# Editing a minibinder against a Nocardioides oxidase family protein

The target was a pyridoxamine 5'-phosphate oxidase family protein from an unclassified Nocardioides, possibly a single domain of it.

Target sequence: MSDTGRLVDIDATESWALVGQQSVCRIAWTSGDGPVVIPVNHVVHDGALWVRTTAYSKMVREVDDVRVAVLVDDLDRTTHLGWSVQLRGIAQVHYHAEEVPEPVRALQTWAPGTRALWVELQPDQVTGRRLVADG

Starting binder, 88 residues: NELEKLIEEFWDAYEELIKLAEKIKDEKEKEEYFEIAILFLSYINQERKKYEYEGEISEEEYIKALEFFIKMLNKAIELAKEKLKEEQ

Modelled complex:
């Protein structure tokens, strides 16, 4: 079992492709009572990450026009090899459905009867990393 | 302080209206109450940005906006409760 891996950078194009292949991310922000991190479903569209959340969630209340960080990863539980991508930037809450692209609006959460709002992140920093086995 | 308490009061009313709307059986009215609540949220967030980032309004003006939209939300809550009572 090798405990030696090599950490390599992933360019932005590959990073976005990897993020788009996953359906769950972890989004973090600073709340009044300290940092908050939660898992959420996401979709990638036209250089932005989109998250659907309930209309009265802590996220809707706290992230509009606020800096957030998003982590998406896929690491093997045994070898711990794989990749991670961090996206950072200012999030925007969209209050009107027409502001949200149609392919993004098609994403459904499983909470029938619950009103949702969309959060958009156009990141200003994309950092991708891959942990690969030494050859 | 007074601003923090009003912000909490706004969010409590907003959440209450959304939760009441979730219970309404008439789909058209349910959507109307959702849209009213979200419209008021969008307006208060425009006022927040004017206060916090743009310097266009004072704290007193932001407080007055919060008081106004809290009043509007409370009126909508009363109407939503009456609708739910009618629906049993």
């Amino acid at each position: 079992m090798s405990d030696t891996g090599r950490l390599v950078d992933i360019d932005a194009t590959e990073s976005w492709a990897l993020v788009g292949q996953q359906s769950v991310c972890r989004i973090a922000w600073t709340s009044g009572d300290g940092p908050v991190v939660i898992p959420v479903n996401h979709v990638v569209h036209d250089g932005a990450l989109w998250v659907r959340t309930t209309a009265y969630s802590k996220m809707v209340r706290e992230v509009d026009d606020v800096r957030v960080a998003v982590l998406v990863d896929d690491l093997d539980r045994t070898t711990h090899l794989g990749w991670s991508v961090q996206l950072r930037g200012i999030a925007q809450v969209h209050y009107h459905a027409e502001e949200v692209p149609e392919p993004v609006r098609a994403l459904q959460t499983w909470a029938p009867g619950t009103r949702a709002l969309w959060v958009e992140l156009q990141p200003d920093q994309v950092t991708g990393r891959r942990l690969v086995a030494d050859g | 302080n007074e601003l923090e308490k009003l912000i909490e009061e706004f969010w409590d009313a907003y959440e209450e209206l959304i939760k009441l709307a979730e219970k309404i059986k008439d789909e058209k009215e349910k959507e109307e109450y959702f849209e009213i609540a979200i419209l008021f949220l969008s307006y208060i967030n425009q006022e927040r940005k004017k206060y916090e980032y743009e310097g266009e309004i004072s704290e007193e003006e932001y407080i007055k906006a919060l008081e106004f939209f809290i009043k509007m939300l409370n009126k909508a809550i009363e109407l939503a409760k009456e609708k739910l009572k009618e629906e049993q």

The site on the target combined loop residues (Ala55, Tyr56, Asp64, Tyr95 and Gly113 to Arg115), helical Val60 and Arg61, and strand residues Asp65 and Leu117. The binder's first helix lay along Ala55, Tyr56, Val60 and Arg61, while its second ran from Arg115 past Tyr95 to the two aspartates.

Nothing was measured in a laboratory: every structure and outcome was computed. Each round edited the parent sequence, the best design up to that point, and was compared with it.

## Round 1: E35S + I38M

E35S + I38M was disfavored by the calculation and was dropped. Binder Ile38 had rested against target Tyr95, Arg115 and Leu117, while Glu35 only grazed Arg115. The variant had no reliable placement, so its contacts could not be read. A flexible methionine may have fitted less well than branched isoleucine, though the lost negative charge could also have mattered.

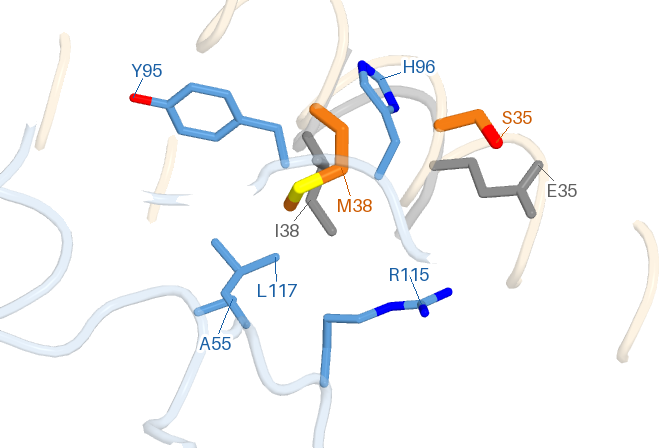
I38M and E35S near target Tyr95, Arg115 and Leu117, with old side chains gray, new ones orange and target residues blue. These views use one predicted model apiece and draw its polar contacts as dashes; the description keeps to bonds found in a majority of the models.

## Round 2: E8K + N45E

With E8K + N45E, computed binding went down, and the parent stayed. Binder Glu8 had formed a salt bridge with target Arg61, which lysine hardly reached. Binder Glu45 still touched target Tyr95 but lost asparagine's hydrogen bond and sat close to Asp64. Both edits brought like charges together, a plausible cause of the decline.

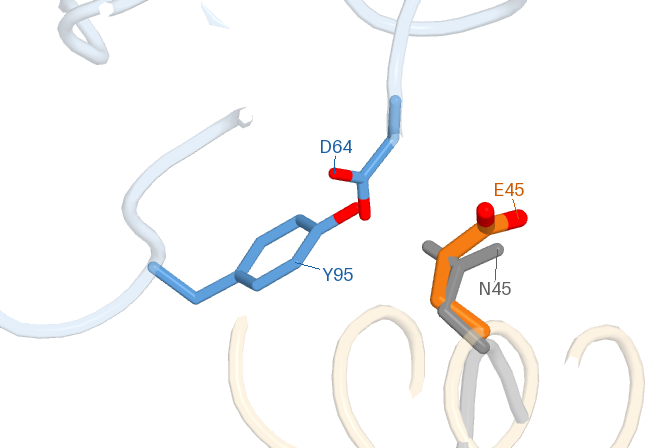
N45E with target Asp64 and Tyr95.

## Round 3: E15K + Y53K

The calculation favored E15K + Y53K, which became the parent sequence. Binder position 15 lay against target Tyr56 before and after. Lys53 kept tyrosine's contact with target Asp65 and added a hydrogen bond to its backbone, while binder Trp11 gained contact with Tyr56. A flexible, positive side chain probably suited the acidic end of the site.

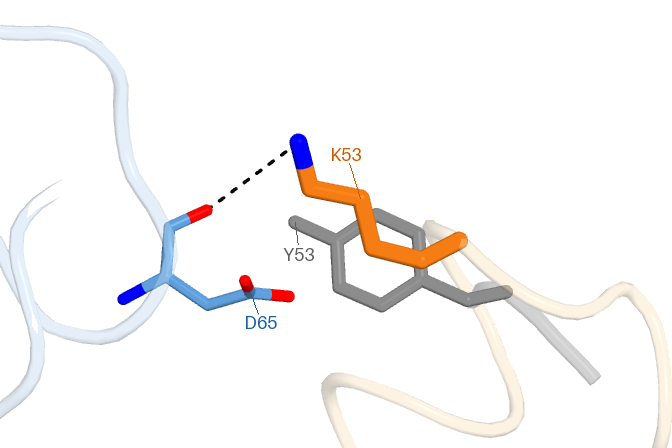
Y53K with target Asp65.

## Round 4: F34W + S42A

F34W + S42A lowered computed binding and was not kept. On the binder, Trp34 retained phenylalanine's contact with target Arg115 and also reached Ala55, and Ala42 touched Tyr95 as serine had. However, binder Tyr14 lost contact with target Tyr56, suggesting that the larger ring may have disturbed the neighboring helix's fit.

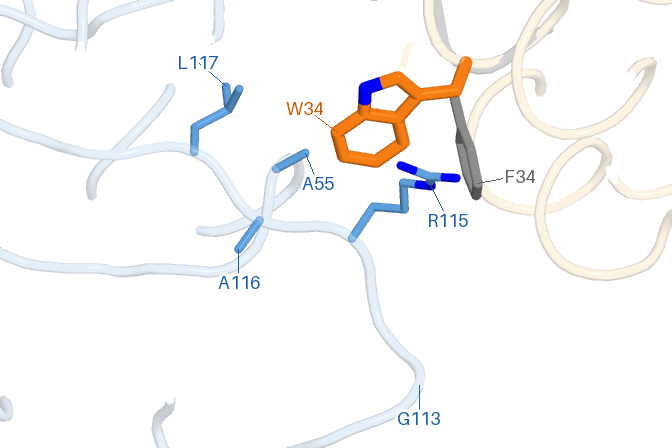
F34W with target Ala55, Gly113, Arg115 and Leu117.

## Round 5: I7L + N45L

After I7L + N45L, computed binding fell sharply, leaving the parent in place. Binder Ile7 had only brushed target Arg61, whereas Asn45 had hydrogen-bonded to Tyr95. No dependable complex emerged. Leucine's nonpolar bulk may have been a poor match beside Tyr95 and Asp64, although its effect was not separated from that of I7L.

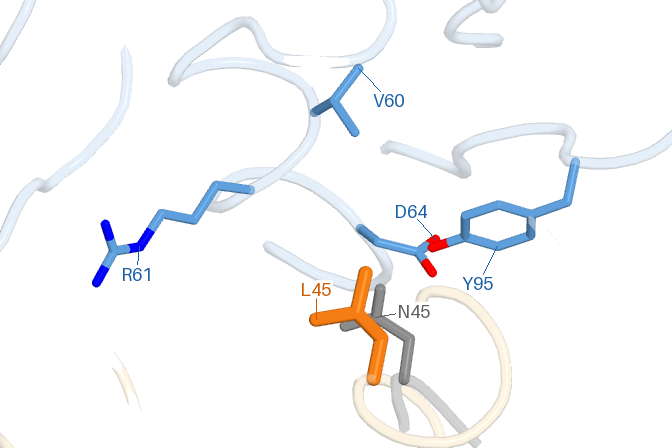
N45L with target Val60, Arg61, Asp64 and Tyr95.

## Round 6: W11K + E22V

W11K + E22V was strongly disfavored by the calculation and was discarded. Binder Trp11 had lain against target Tyr56 and Arg61, and Glu22 against Gly113. The variant could not be placed with confidence. Replacing a broad aromatic ring with a positive charge beside an arginine seemed the likelier problem.

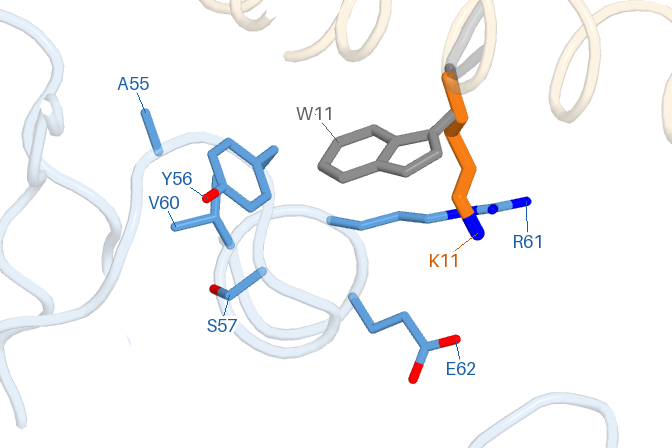
W11K laid onto the earlier design's pose, with target Tyr56, Val60 and Arg61.

## Round 7: I38T + K49R

Computed binding went down with I38T + K49R, so neither edit was retained. Binder Thr38 touched only target Leu117, giving up isoleucine's contacts with Tyr95 and Arg115. Binder Arg49 stayed against Asp65 and added a salt bridge to Asp64, and Ile18 gained contact with target Ala55. These additions apparently did not offset the reduced packing at position 38.

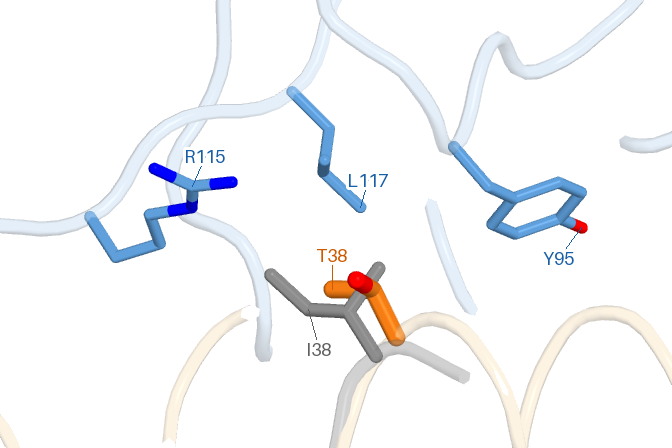
I38T with target Tyr95, Arg115 and Leu117.

## Round 8: E8D + K30R

E8D + K30R raised computed binding and was carried forward. Binder Asp8 preserved the salt bridge with target Arg61 on a shorter side chain, and position 30 made no consistent target contact with either residue. Both charges were conserved, and the contacts did not explain the gain.

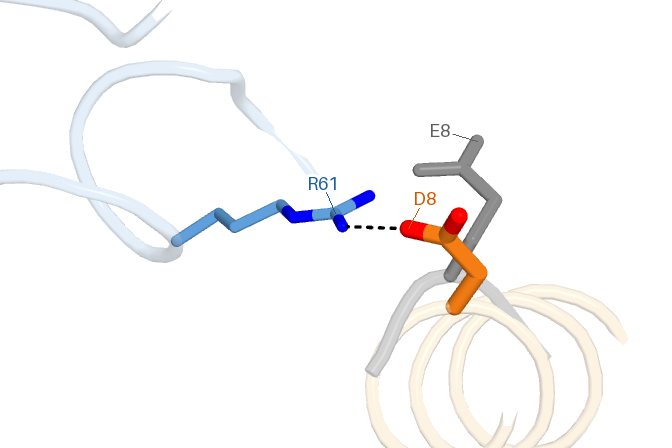
E8D with target Arg61.

## Round 9: I7V + K49R

The calculation disfavored I7V + K49R, and the parent was unchanged. Binder position 7 remained at the fringe of target Arg61, while Arg49 turned lysine's faint contact with Asp65 into a salt bridge. Elsewhere, binder Trp11 lost target Val60, and binder Glu35 lost a salt bridge it had by then formed with Arg115. The local gain may have cost fit across the site.

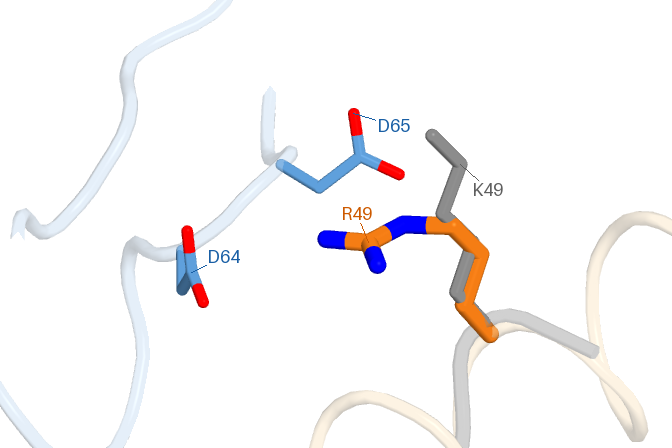
K49R with target Asp64 and Asp65.

## Round 10: E35D + N45S

With E35D + N45S, computed binding went up, giving a new parent sequence. Binder Asp35 kept the salt bridge to target Arg115. Ser45 held asparagine's hydrogen bond and packing with Tyr95 and added a hydrogen bond to Asp64, which also gained a salt bridge from binder Lys49. A small, uncharged side chain plausibly fitted here better than glutamate or leucine had.

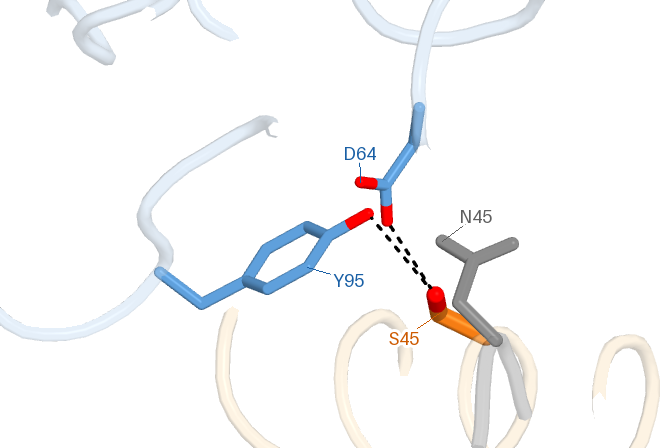
N45S with target Asp64 and Tyr95.

## Round 11: W11Y + S45A

W11Y + S45A left computed binding about level, and the parent was retained. Binder Tyr11 touched target Arg61 but not Tyr56 or Val60, as tryptophan had. Ala45 kept contact with Tyr95 without either hydrogen bond, and binder Lys53 lost a salt bridge to target Asp65. The contacts did not explain this tolerance, but an aromatic ring at 11 and small size at 45 may have been enough.

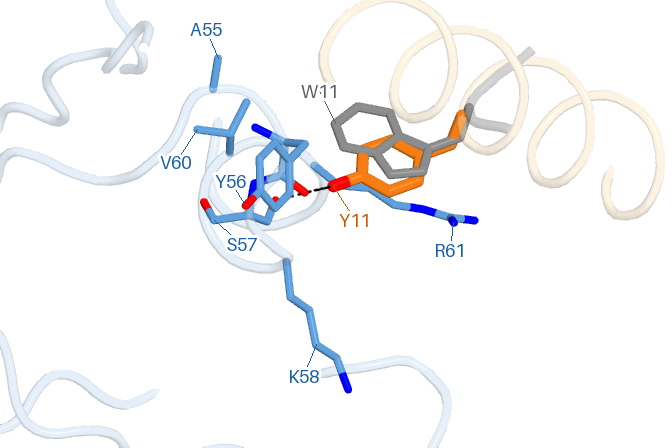
W11Y with target Tyr56, Val60 and Arg61.

## Round 12: L17A + I18M

L17A + I18M was favored by the calculation and became the parent. Binder position 17 had no lasting target contact in either form. Met18 kept isoleucine's contact with target Tyr56 and extended to Arg115, while binder Glu22 gained packing and a hydrogen bond with Tyr56. Methionine's reach may have helped span the two loops, though L17A could have contributed indirectly.

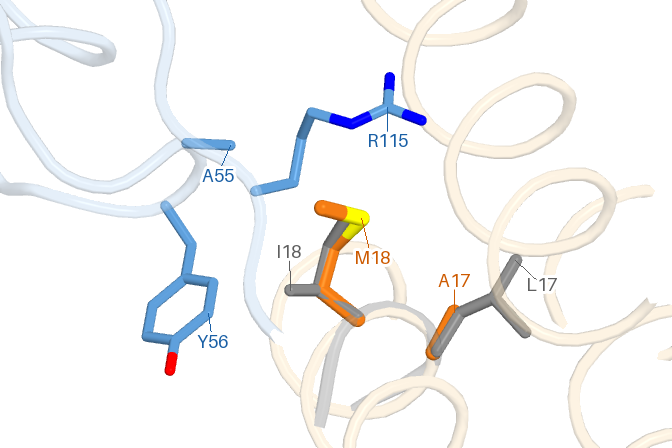
I18M and L17A with target Ala55, Tyr56 and Arg115.

## Round 13: R30D + K49N

R30D + K49N sent computed binding far down and was rejected. Binder Arg30 had come to rest against target Gly113, a contact aspartate did not hold. Asn49 lost lysine's salt bridge to Asp64 and scarcely met Asp65. The binder's Glu31 also lost its salt bridge to Arg115, and its Ser45 the hydrogen bond to Tyr95. Removing two long, positive side chains seemingly loosened both ends of the second helix.

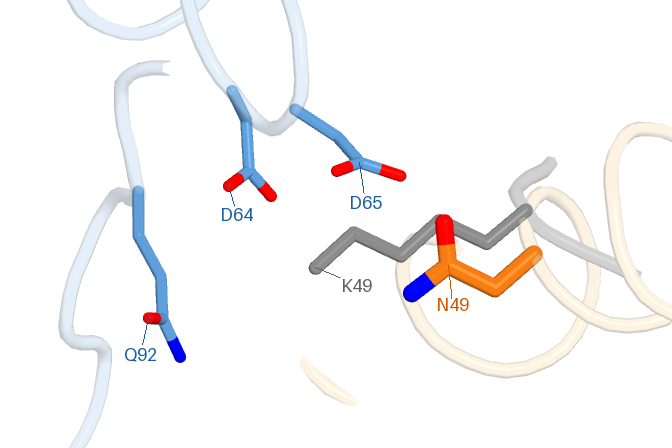
K49N with target Asp64, Asp65 and Gln92.

## Round 14: R30Y + F34K

For R30Y + F34K, computed binding dropped steeply, and the parent stood. Binder Phe34 had covered target Gly113, Thr114 and Arg115, with Arg30 also touching Gly113. The variant's position on the target was uncertain. Lysine would have removed the ring's flat surface and put a positive charge near Arg115, although R30Y may have shared responsibility.

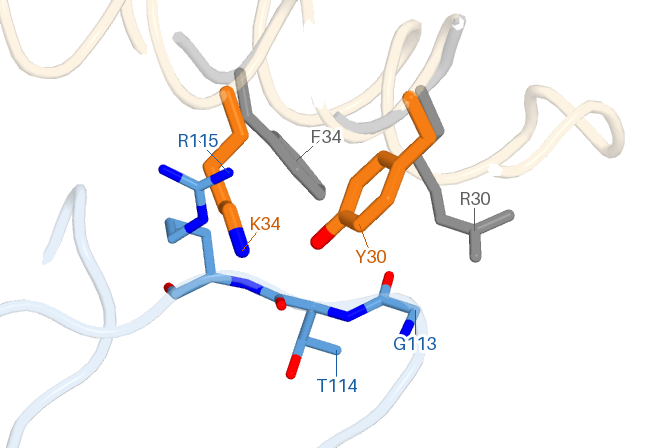
F34K and R30Y laid onto the earlier design's pose, with target Gly113, Thr114 and Arg115.

## Round 15: E31K + F34Q

The calculation heavily disfavored E31K + F34Q, which was set aside. Binder Glu31 had paired with target Arg115, and Phe34 had lain along the same loop. No trustworthy arrangement was found. Reversing the charge and removing the ring probably took away both electrostatic and nonpolar support around that arginine.

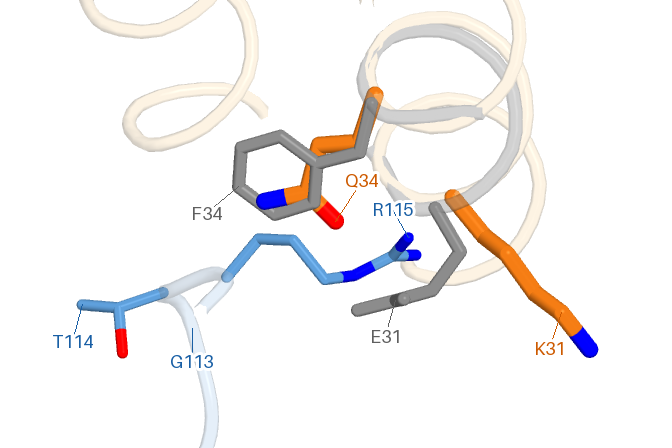
F34Q and E31K laid onto the earlier design's pose, with target Gly113, Thr114 and Arg115.

## Round 16: I38W + S42I

I38W + S42I caused a large fall in computed binding and went no further. Binder Ile38 had fitted among target Tyr95, Arg115 and Leu117, with Ser42 one turn along against Tyr95. The model gave no secure placement. Enlarging both side chains on the same helix face may have crowded the tyrosine.

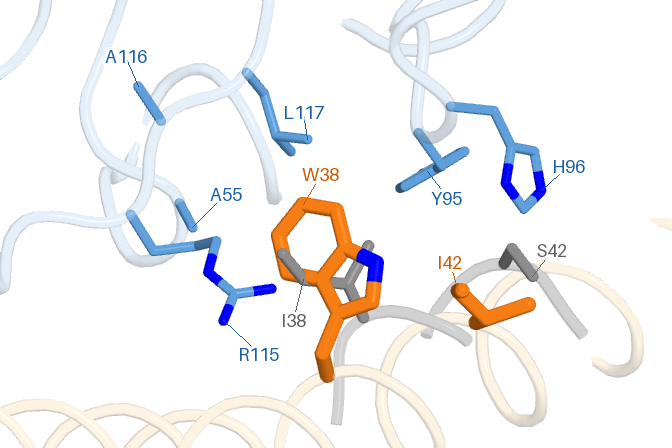
I38W and S42I with target Tyr95, His96, Arg115 and Leu117.

## Round 17: E22L + S42A

E22L + S42A was disfavored by the calculation, and the parent remained. Binder Leu22 still touched target Tyr56 but could not make glutamate's hydrogen bond, and binder Lys19 lost contact with that ring. Ala42 stayed against target Tyr95. A weaker hold on Tyr56 was one plausible cause, but S42A had now appeared in two disfavored pairs.

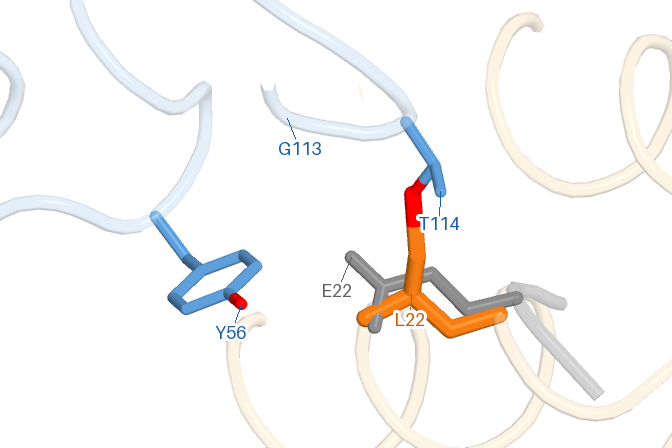
E22L with target Tyr56, Gly113 and Thr114.

## The resulting design

The best design came from round 12 and carried E8D + E15K + L17A + I18M + K30R + E35D + N45S + Y53K. Its computed binding was far above that of the start, and its interface was predicted with confidence.

Final sequence: NELEKLIDEFWDAYKEAMKLAEKIKDEKEREEYFDIAILFLSYISQERKKYEKEGEISEEEYIKALEFFIKMLNKAIELAKEKLKEEQ

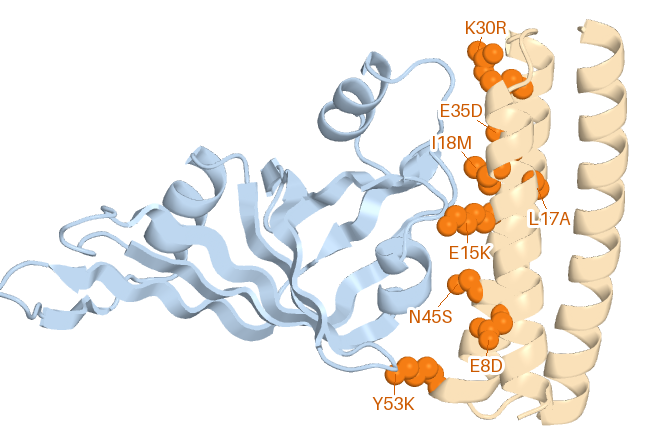
The whole final complex, with the target pale blue, the binder pale orange and side chains that differ from the start as orange spheres.

## What the predictions favored at this site

Edits always came in pairs, so preferences at single positions remained inferences.

The predictions favored nonpolar packing beside the target's arginines and tyrosines. Binder position 11 suited an aromatic ring at target Arg61, Phe34 covered the Gly113 to Arg115 loop, and Ile38 fitted among Tyr95, Arg115 and Leu117. Target Tyr56 was surrounded by binder Tyr14, Lys15, Met18, Lys19 and a hydrogen-bonding Glu22. Binder Tyr14, Leu41 and Arg48 held their contacts in both the first and final designs but were never edited.

Around that packing, the calculation favored complementary charges: an acid at binder position 8 for target Arg61, acids at 31 and 35 for Arg115, and lysine at 49 for Asp64 and Asp65. Arg30 and Lys53 also arrived in favored pairs, though Lys53 made no steady contact in the final model. Against target Tyr95, small residues did best, with serine at binder position 42 and serine or possibly alanine at 45.

The predictions argued against like charges near target Arg61, Asp64 or Arg115, losing the ring at binder position 11 or 34, and adding bulk at 42 or 45. Every pair that replaced binder Phe34, Ile38 or Lys49 lowered computed binding, even when it created a new contact or salt bridge.